The target is a bacterial CHAT domain-containing protein.

Target sequence: MATRRKPGIFCLEGDWSPDLKERNTVRPLLQFLEQSNRINFIYRDVGTVEELQFYMNKWRQRAYRSYKIGYFAFHGEPDTILIGRKRLSLDQLGDFLEGACRGKIVYFGSCATLDIGRAKVLEFTRKTKARCVCGYTKDVDWFSSSAFELLLFSTLTRYTRMDAVERHLTSYRSLTRELGFKMYW

Starting minibinder sequence: DDDDDDDAFSLDDIEEMFEEVDRIYDRLRRRDRRGGDRDRRREGDAARAFLLEPLRILRRHARKRQQ

A model of the two together, with the target as the first chain:
């Protein structure tokens, strides 16, 4: 019987609301997956582009090489993640991550960021050297995207080949179609 | 080879996650009962509730996958 692996997730999460009383966060999902012995994770709140750059520079260091899944939990728009009141394009993010993602998976937990066509996503993939870039082409609701993330991270405990990962994720067709999930590799 | 197709994520895995949620947060509730910390109990209950809705959604889609 094969031992399941415990992938490492490097999670950066932005503010979901300007209201400081708002408590939406992806952290409980990551905590559950860790407490159930499926993943390891690093988690940091990111409120500014400068903080994003700092943590990107950390993520590329050899000390964190086992954290191969980059989880970018931000508001999104086509070609864009939102950090506070700043808009950061995939081209700008790719500049921060140039050559930094070899062997790594970049997952955008953000609405519609990959609604830009294959060529532009592959340009980001080539610039960063990412093994896989994935995310959504539609606006996604909180609970449905969380449901998909349970599936996504669980599938990554079982498969290392991206063709196998893609096959198993897309077998949940009703969910992947609802979210407009796309995966480039 | 970690790419064995027979080990796909399934309804059985989802039911296991439901059980794990209950087990993890039931343990936290026992600790909170001892300590009398109402705020920690409410946080644990909220985290549990936050996880159950995604699991119900995932189960619905897994059932559709089988059809």
């Amino acid at each position: 019987m094969a031992t399941r692996r415990k992938p490492g997730i490097f999670c950066l999460e932005g503010d979901w609301s300007p209201d400081l009383k708002e408590r939406n966060t992806v952290r409980p999902l990551l905590q559950f997956l860790e407490q159930s012995n499926r993943i390891n994770f690093i988690y940091r709140d990111v409120g500014t582009v400068e903080e994003l750059q700092f943590y990107m520079n950390k993520w590329r260091q050899r000390a964190y090489r086992s954290y191969k899944i980059g989880y970018f939990a931000f508001h999104g728009e086509p070609d864009t993640i939102l950090i506070g009141r700043k808009r950061l394009s995939l081209d700008q993010l790719g500049d921060f991550l140039e050559g930094a993602c070899r062997g790594k998976i970049v997952y955008f937990g953000s609405c519609a960021t990959l609604d830009i066509g294959r060529a532009k996503v592959l340009e980001f993939t080539r610039k960063t050297k990412a093994r896989c870039v994935c995310g959504y082409t539609k606006d996604v609701d909180w609970f449905s995207s969380s449901a998909f993330e349970l599936l996504l991270f669980s599938t990554l405990t079982r498969y290392t080949r991206m063709d196998a990962v893609e096959r198993h994720l897309t077998s949940y067709r009703s969910l992947t179609r609802e979210l407009g999930f796309k995966m480039y590799w | 080879d970690d790419d064995d197709d027979d080990d796909a994520f399934s309804l059985d895995d989802i039911e296991e996650m439901f059980e794990e949620v209950d087990r993890i947060y039931d343990r936290l509730r026992r600790r909170d009962r001892r300590g009398g910390d109402r705020d920690r109990r409410r946080e644990g209950d909220a985290a549990r509730a936050f996880l159950l809705e995604p699991l119900r959604i995932l189960r619905r889609h897994a059932r559709k996958r089988q059809q």

Every structure and binding effect described here was predicted by computation, not measured.

The first trial put tyrosine in place of the binder's Ile24, and the result was predicted to be an equivalent binder. From the second helix, both side chains rested against the target's Phe32 and Gln35, so the larger ring apparently fitted without adding much. The starting design remained the running best.

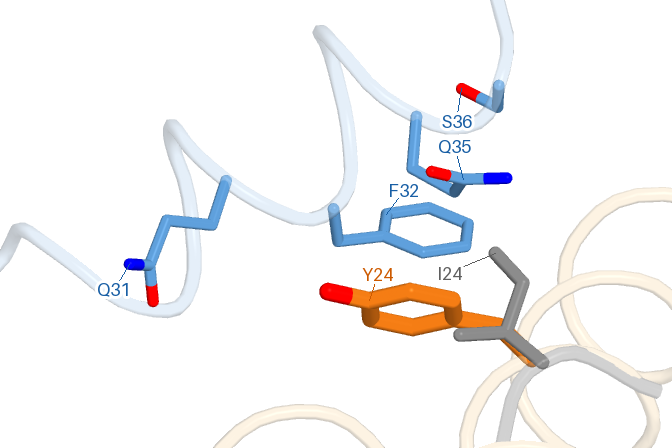
Tyrosine (orange) in place of Ile24 (gray), with target residues including Phe32 and Gln35 in blue. These views use one predicted model apiece and draw its polar contacts as dashes; the text follows the consensus of the predictions, so the two can differ.

Next came asparagine in place of Ile57, valine in place of His61 and leucine in place of Arg65. Relative to the running best, the trio was predicted to strongly disfavor complex formation. Ile57 had touched the target's Phe143, Ser144 and Ala147, while His61 had hydrogen-bonded to target Ser174 and Leu175, and Arg65 to target Ser171. Valine and leucine side chains cannot make such bonds, but the variant could not be placed reliably, and no single substitution could be blamed.

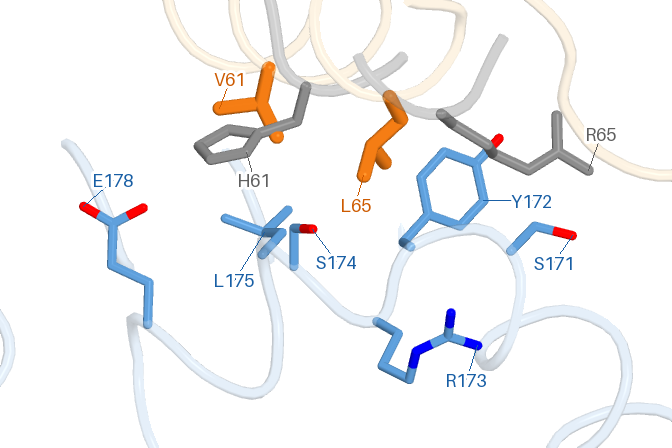
Valine in place of His61 and leucine in place of Arg65, near target Ser171, Tyr172, Ser174 and Leu175.

For asparagine in place of Glu20, the computed verdict was weaker binding. Glutamate had formed a salt bridge with the target's Arg38 and lain against its Phe32. The shorter, neutral asparagine lost the bridge and only grazed the ring, suggesting that charge and reach mattered here.

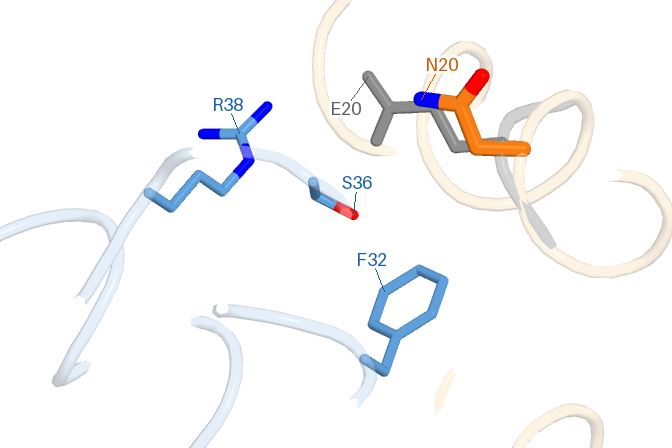
Asparagine in place of Glu20, beside target Phe32, Ser36 and Arg38.

With methionine in place of both Asp4 and Phe50, and phenylalanine in place of Leu58, the design was predicted to be an inferior binder. Position 4 lost a backbone hydrogen bond to target Tyr159. Met50 kept the target's Trp142 and Phe143 but let go of its Pro28, while Phe58 added target Leu150 to leucine's contacts. Any of the three could have contributed.

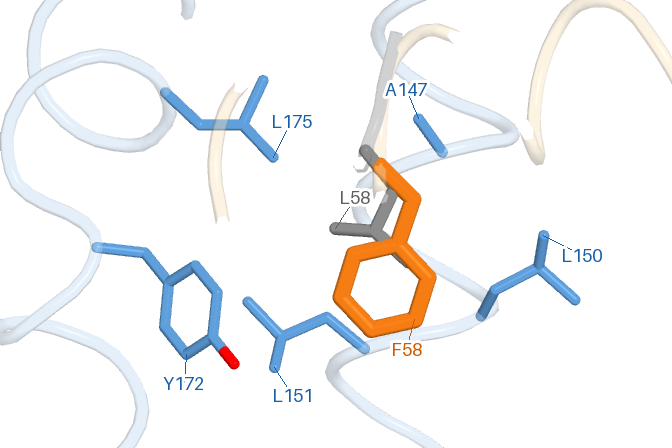
Phenylalanine in place of Leu58, among target Leu150, Leu151 and Tyr172.

Tyrosine in place of Asp5, glutamine in place of Asp13 and asparagine in place of His61 together seemed, in the model, to disfavor the complex severely. Asp5 and Asp13 had formed salt bridges with the target's Arg167 and Arg158, respectively, and His61 had engaged its Ser174 and Leu175. Removing both charges while shortening a hydrogen-bonding side chain may have been too much, though no dependable bound structure emerged to show it.

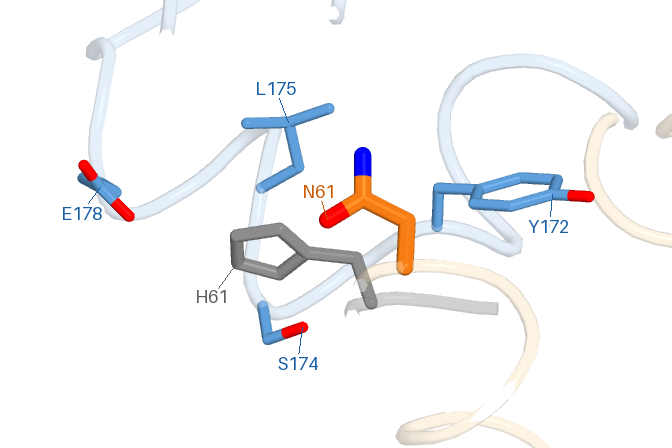
Asparagine in place of His61, overlaid on the earlier design's pose near target Ser174 and Leu175.

Phenylalanine in place of Leu58 was then tried alone, and predicted binding worsened. The ring kept the target's Leu151 and Tyr172 and reached its Leu150. Elsewhere, the binder's Ala8 gained contact with target Tyr159, but its Phe9 lost target Leu151 and its Asp7 lost a backbone hydrogen bond to target Arg158. The extra bulk may have unsettled neighboring parts of the interface.

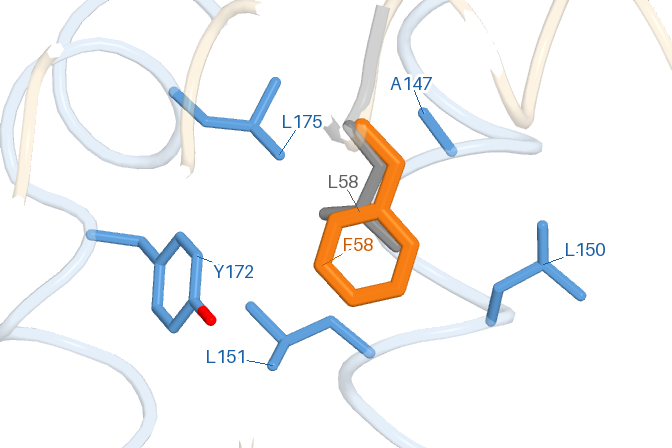
Phenylalanine in place of Leu58, with target Ala147, Leu150, Leu151, Tyr172 and Leu175.

With leucine in place of Asp2, the binder was expected to perform about as well as before. Aspartate had only brushed the target's Tyr159, and leucine leaned on the target's Arg4 instead. A contact so near the end of the chain perhaps counted for little, and the starting design stayed the running best.

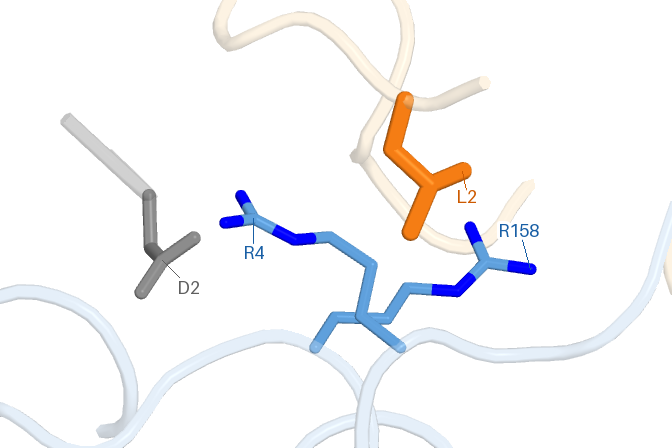
Leucine in place of Asp2 near target Arg4 and Arg158, with the old binder overlaid on the new pose.

Relative to the running best, alanine in place of Gly35 was predicted to favor complex formation. Neither residue made lasting contact with the target, so the interface did not explain the gain. Position 35 lay in the second helix, and because alanine suits a helix better than flexible glycine does, it may have steadied the binder's fold. This substitution was carried forward.

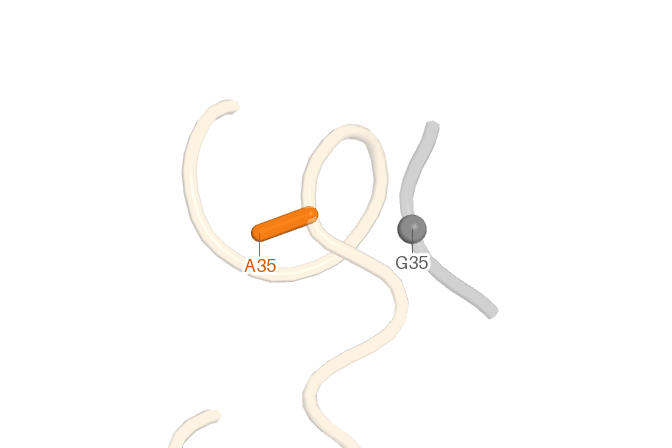
Alanine in place of Gly35, with no target residue close enough to be drawn.

The verdict on leucine in place of Ile57 was that modelled binding held steady. From the third helix, isoleucine had touched the target's Phe143, Ser144 and Ala147, whereas leucine kept only Phe143. Hydrophobic contact with that ring may have been enough. The running best retained isoleucine.

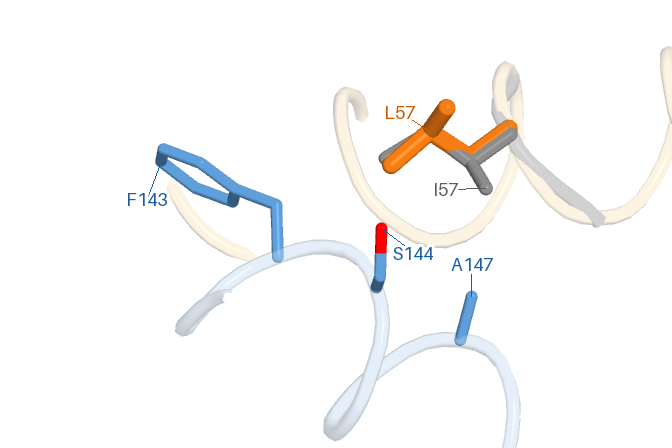
Leucine in place of Ile57, beside target Phe143, Ser144 and Ala147.

With tryptophan in place of Phe9, methionine in place of Ile14 and lysine in place of Arg65, the prediction was a poorer binder. Trp9, in the loop after the first helix, still met the target's Leu151 and Ser154 but lacked the backbone hydrogen bond to its Tyr172. Met14 lost a faint contact with that same tyrosine. Lys65 stayed against target Ser171 and Tyr172 without arginine's hydrogen bond to the serine. The missing bonds offered a plausible, shared explanation.

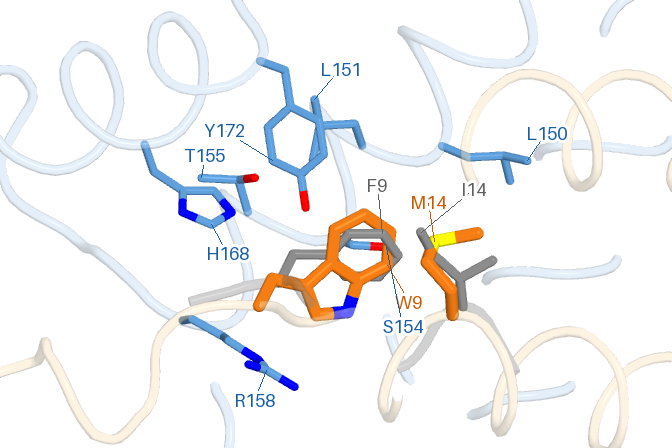
Tryptophan in place of Phe9 and methionine in place of Ile14, near target Leu151, Ser154 and Tyr172.

Another trial combined asparagine in place of Ala47, arginine in place of Glu53 and alanine in place of Pro54, and the calculation favored this complex over the running best. Contacts changed little: position 47 still met target Pro28, position 53 still met target Phe143, and Ala54 kept target Ser146 and Ala147 while losing Phe143. Removing a proline may have relieved strain in the third helix, but no variant isolated that change. All three joined Ala35 in the running best.

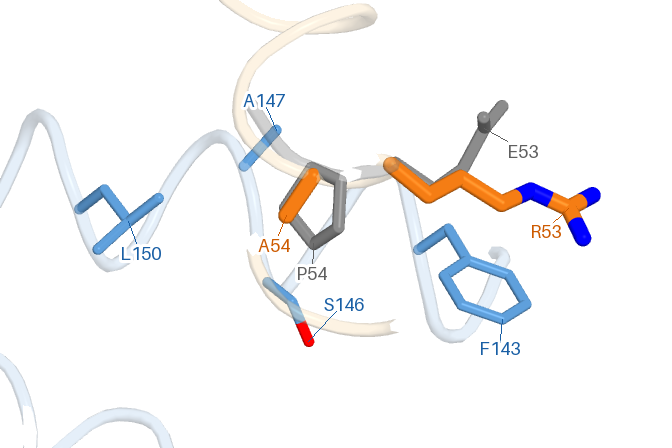
Alanine in place of Pro54 and arginine in place of Glu53, near target Phe143, Ser146 and Ala147.

For methionine in place of Phe9, histidine in place of Leu58 and isoleucine in place of Lys64, the predicted verdict was far weaker binding. Phe9 and Leu58 had both nestled against the target's Leu151, while Lys64 had hardly reached its Ser174. A polar histidine in that greasy neighborhood could have been costly, but the model gave no trustworthy arrangement in which to check.

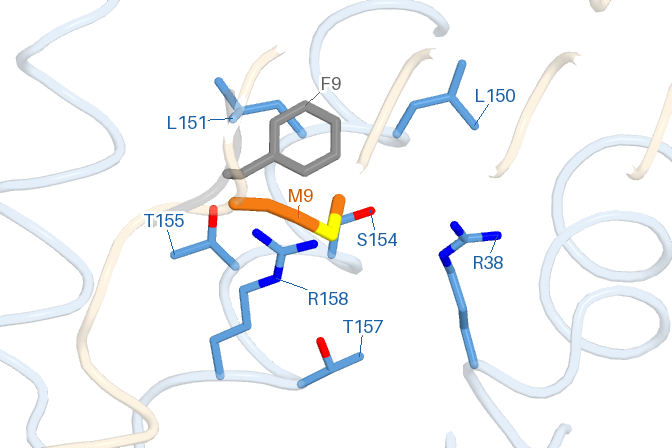
Methionine in place of Phe9, overlaid on the earlier design's pose near target Leu151, Ser154 and Arg158.

With glutamate in place of Asp7, the binder was computed to be on a par with the running best. Aspartate had made a salt bridge to the target's Arg4 and a backbone hydrogen bond to its Arg158. Glutamate traded these for a backbone hydrogen bond to target Tyr159, suggesting that the first helix had several comparable ways to sit. The substitution was not kept.

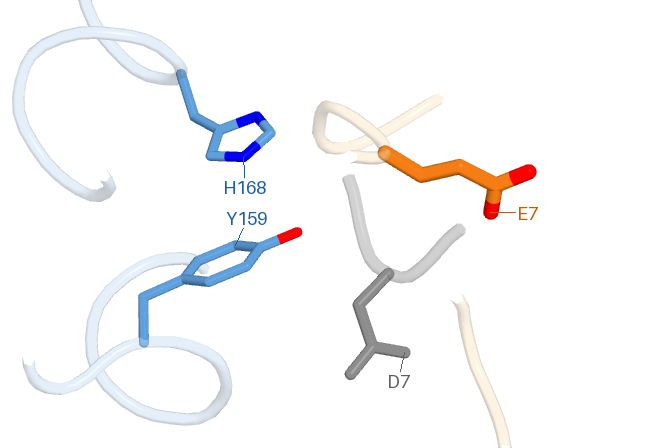
Glutamate in place of Asp7 near target Tyr159 and His168, with the old binder overlaid on the new pose.

Tyrosine in place of Asp5, now alone, seemed to leave predicted complex formation unaffected. In the running best, Asp5 no longer held its original salt bridge and merely skimmed the target's Tyr159 and His168, as did tyrosine. There was apparently little to lose here, and aspartate stayed.

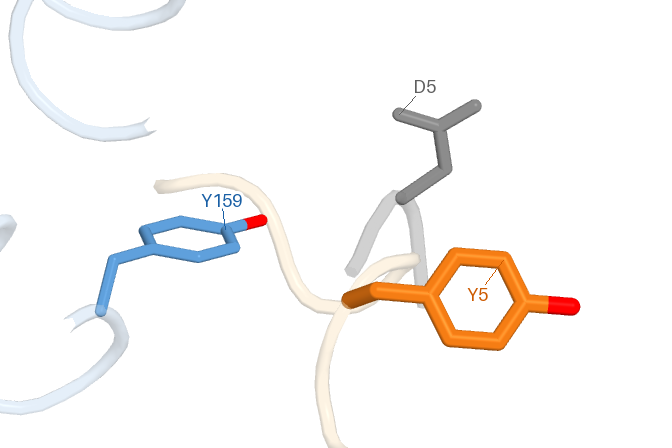
Tyrosine in place of Asp5 near target Tyr159, with the old binder overlaid on the new pose.

For methionine in place of Phe9 by itself, modelled binding was about level. Methionine gave up the target's Ser154 and Arg158 but preserved contact with its Leu151 and the backbone hydrogen bond to its Tyr172. The earlier steep drop involving Met9 therefore probably depended on His58, Ile64 or the combination. Phe9 was retained.

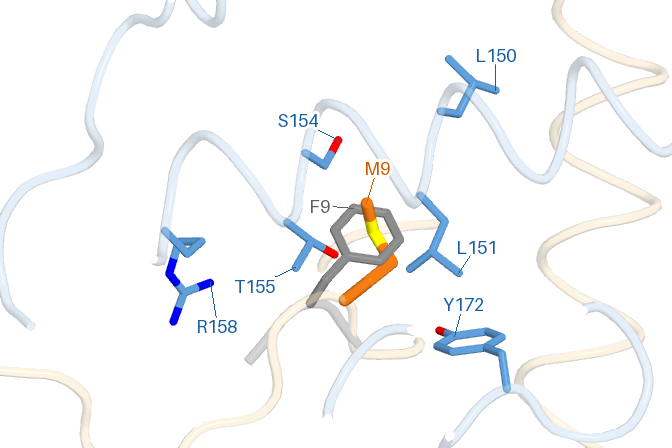
Methionine in place of Phe9, among target Leu151, Ser154, Arg158 and Tyr172.

With aspartate in place of Asn47, alanine in place of Lys64 and glutamate in place of Arg65, the design was predicted to be a comparable binder. Asp47 still touched target Pro28, and Ala64 lost only a glancing contact. Glu65 left the target's Ser171, stayed against its Tyr172, and gained a salt bridge to its Arg173 plus hydrogen bonds to that arginine and Ser174. The new interactions may simply have offset the old, and the running best stood.

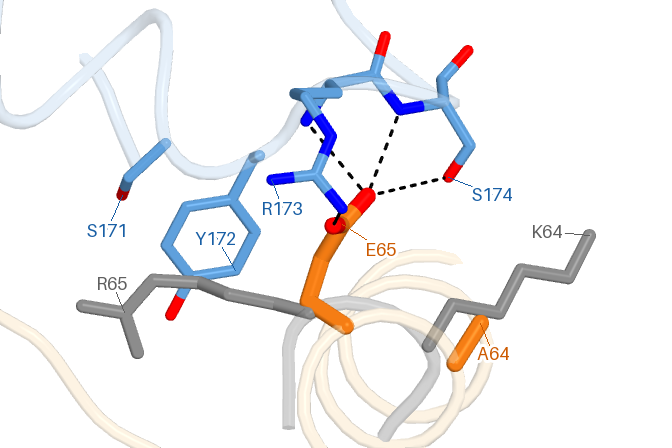
Glutamate in place of Arg65 and alanine in place of Lys64, near target Ser171, Tyr172, Arg173 and Ser174.

The best design overall carried alanine in place of Gly35, asparagine in place of Ala47, arginine in place of Glu53 and alanine in place of Pro54. It was predicted to bind better than the start, with a confidently modelled interface.

Final sequence: DDDDDDDAFSLDDIEEMFEEVDRIYDRLRRRDRRAGDRDRRREGDANRAFLLRALRILRRHARKRQQ

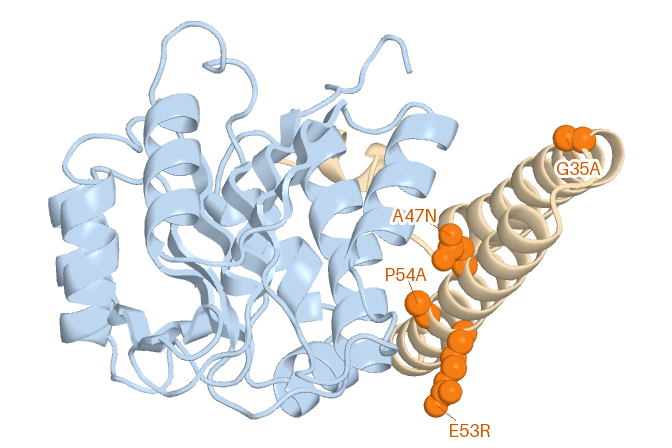
The whole final complex, with the target pale blue, the binder pale orange and the side chains that differ from the start as orange spheres.

For this target, the predictions favored a largely hydrophobic face spread over two helices. The binder's Met17, Val21, Ile24 and Leu51 gathered around target Phe32, its Phe50, Arg53 and Ile57 met target Phe143, and its Phe9 and Leu58 shared target Leu151. Tyrosine was tolerated at binder position 24, leucine at 57 and methionine at 9, but position 58 preferred leucine to a bulkier phenylalanine.

Around that face, the predictions favored keeping the binder's Glu20 paired with target Arg38 and avoiding a short, neutral replacement. The binder's Asp13 salt bridge and hydrogen bonds from positions 61 and 65 also looked worth preserving, although these were changed only in combinations. Single substitutions in the first helix made little difference. Both predicted gains came in trials that replaced a helical glycine or proline with alanine, which suggested avoiding helix breakers, even away from the interface.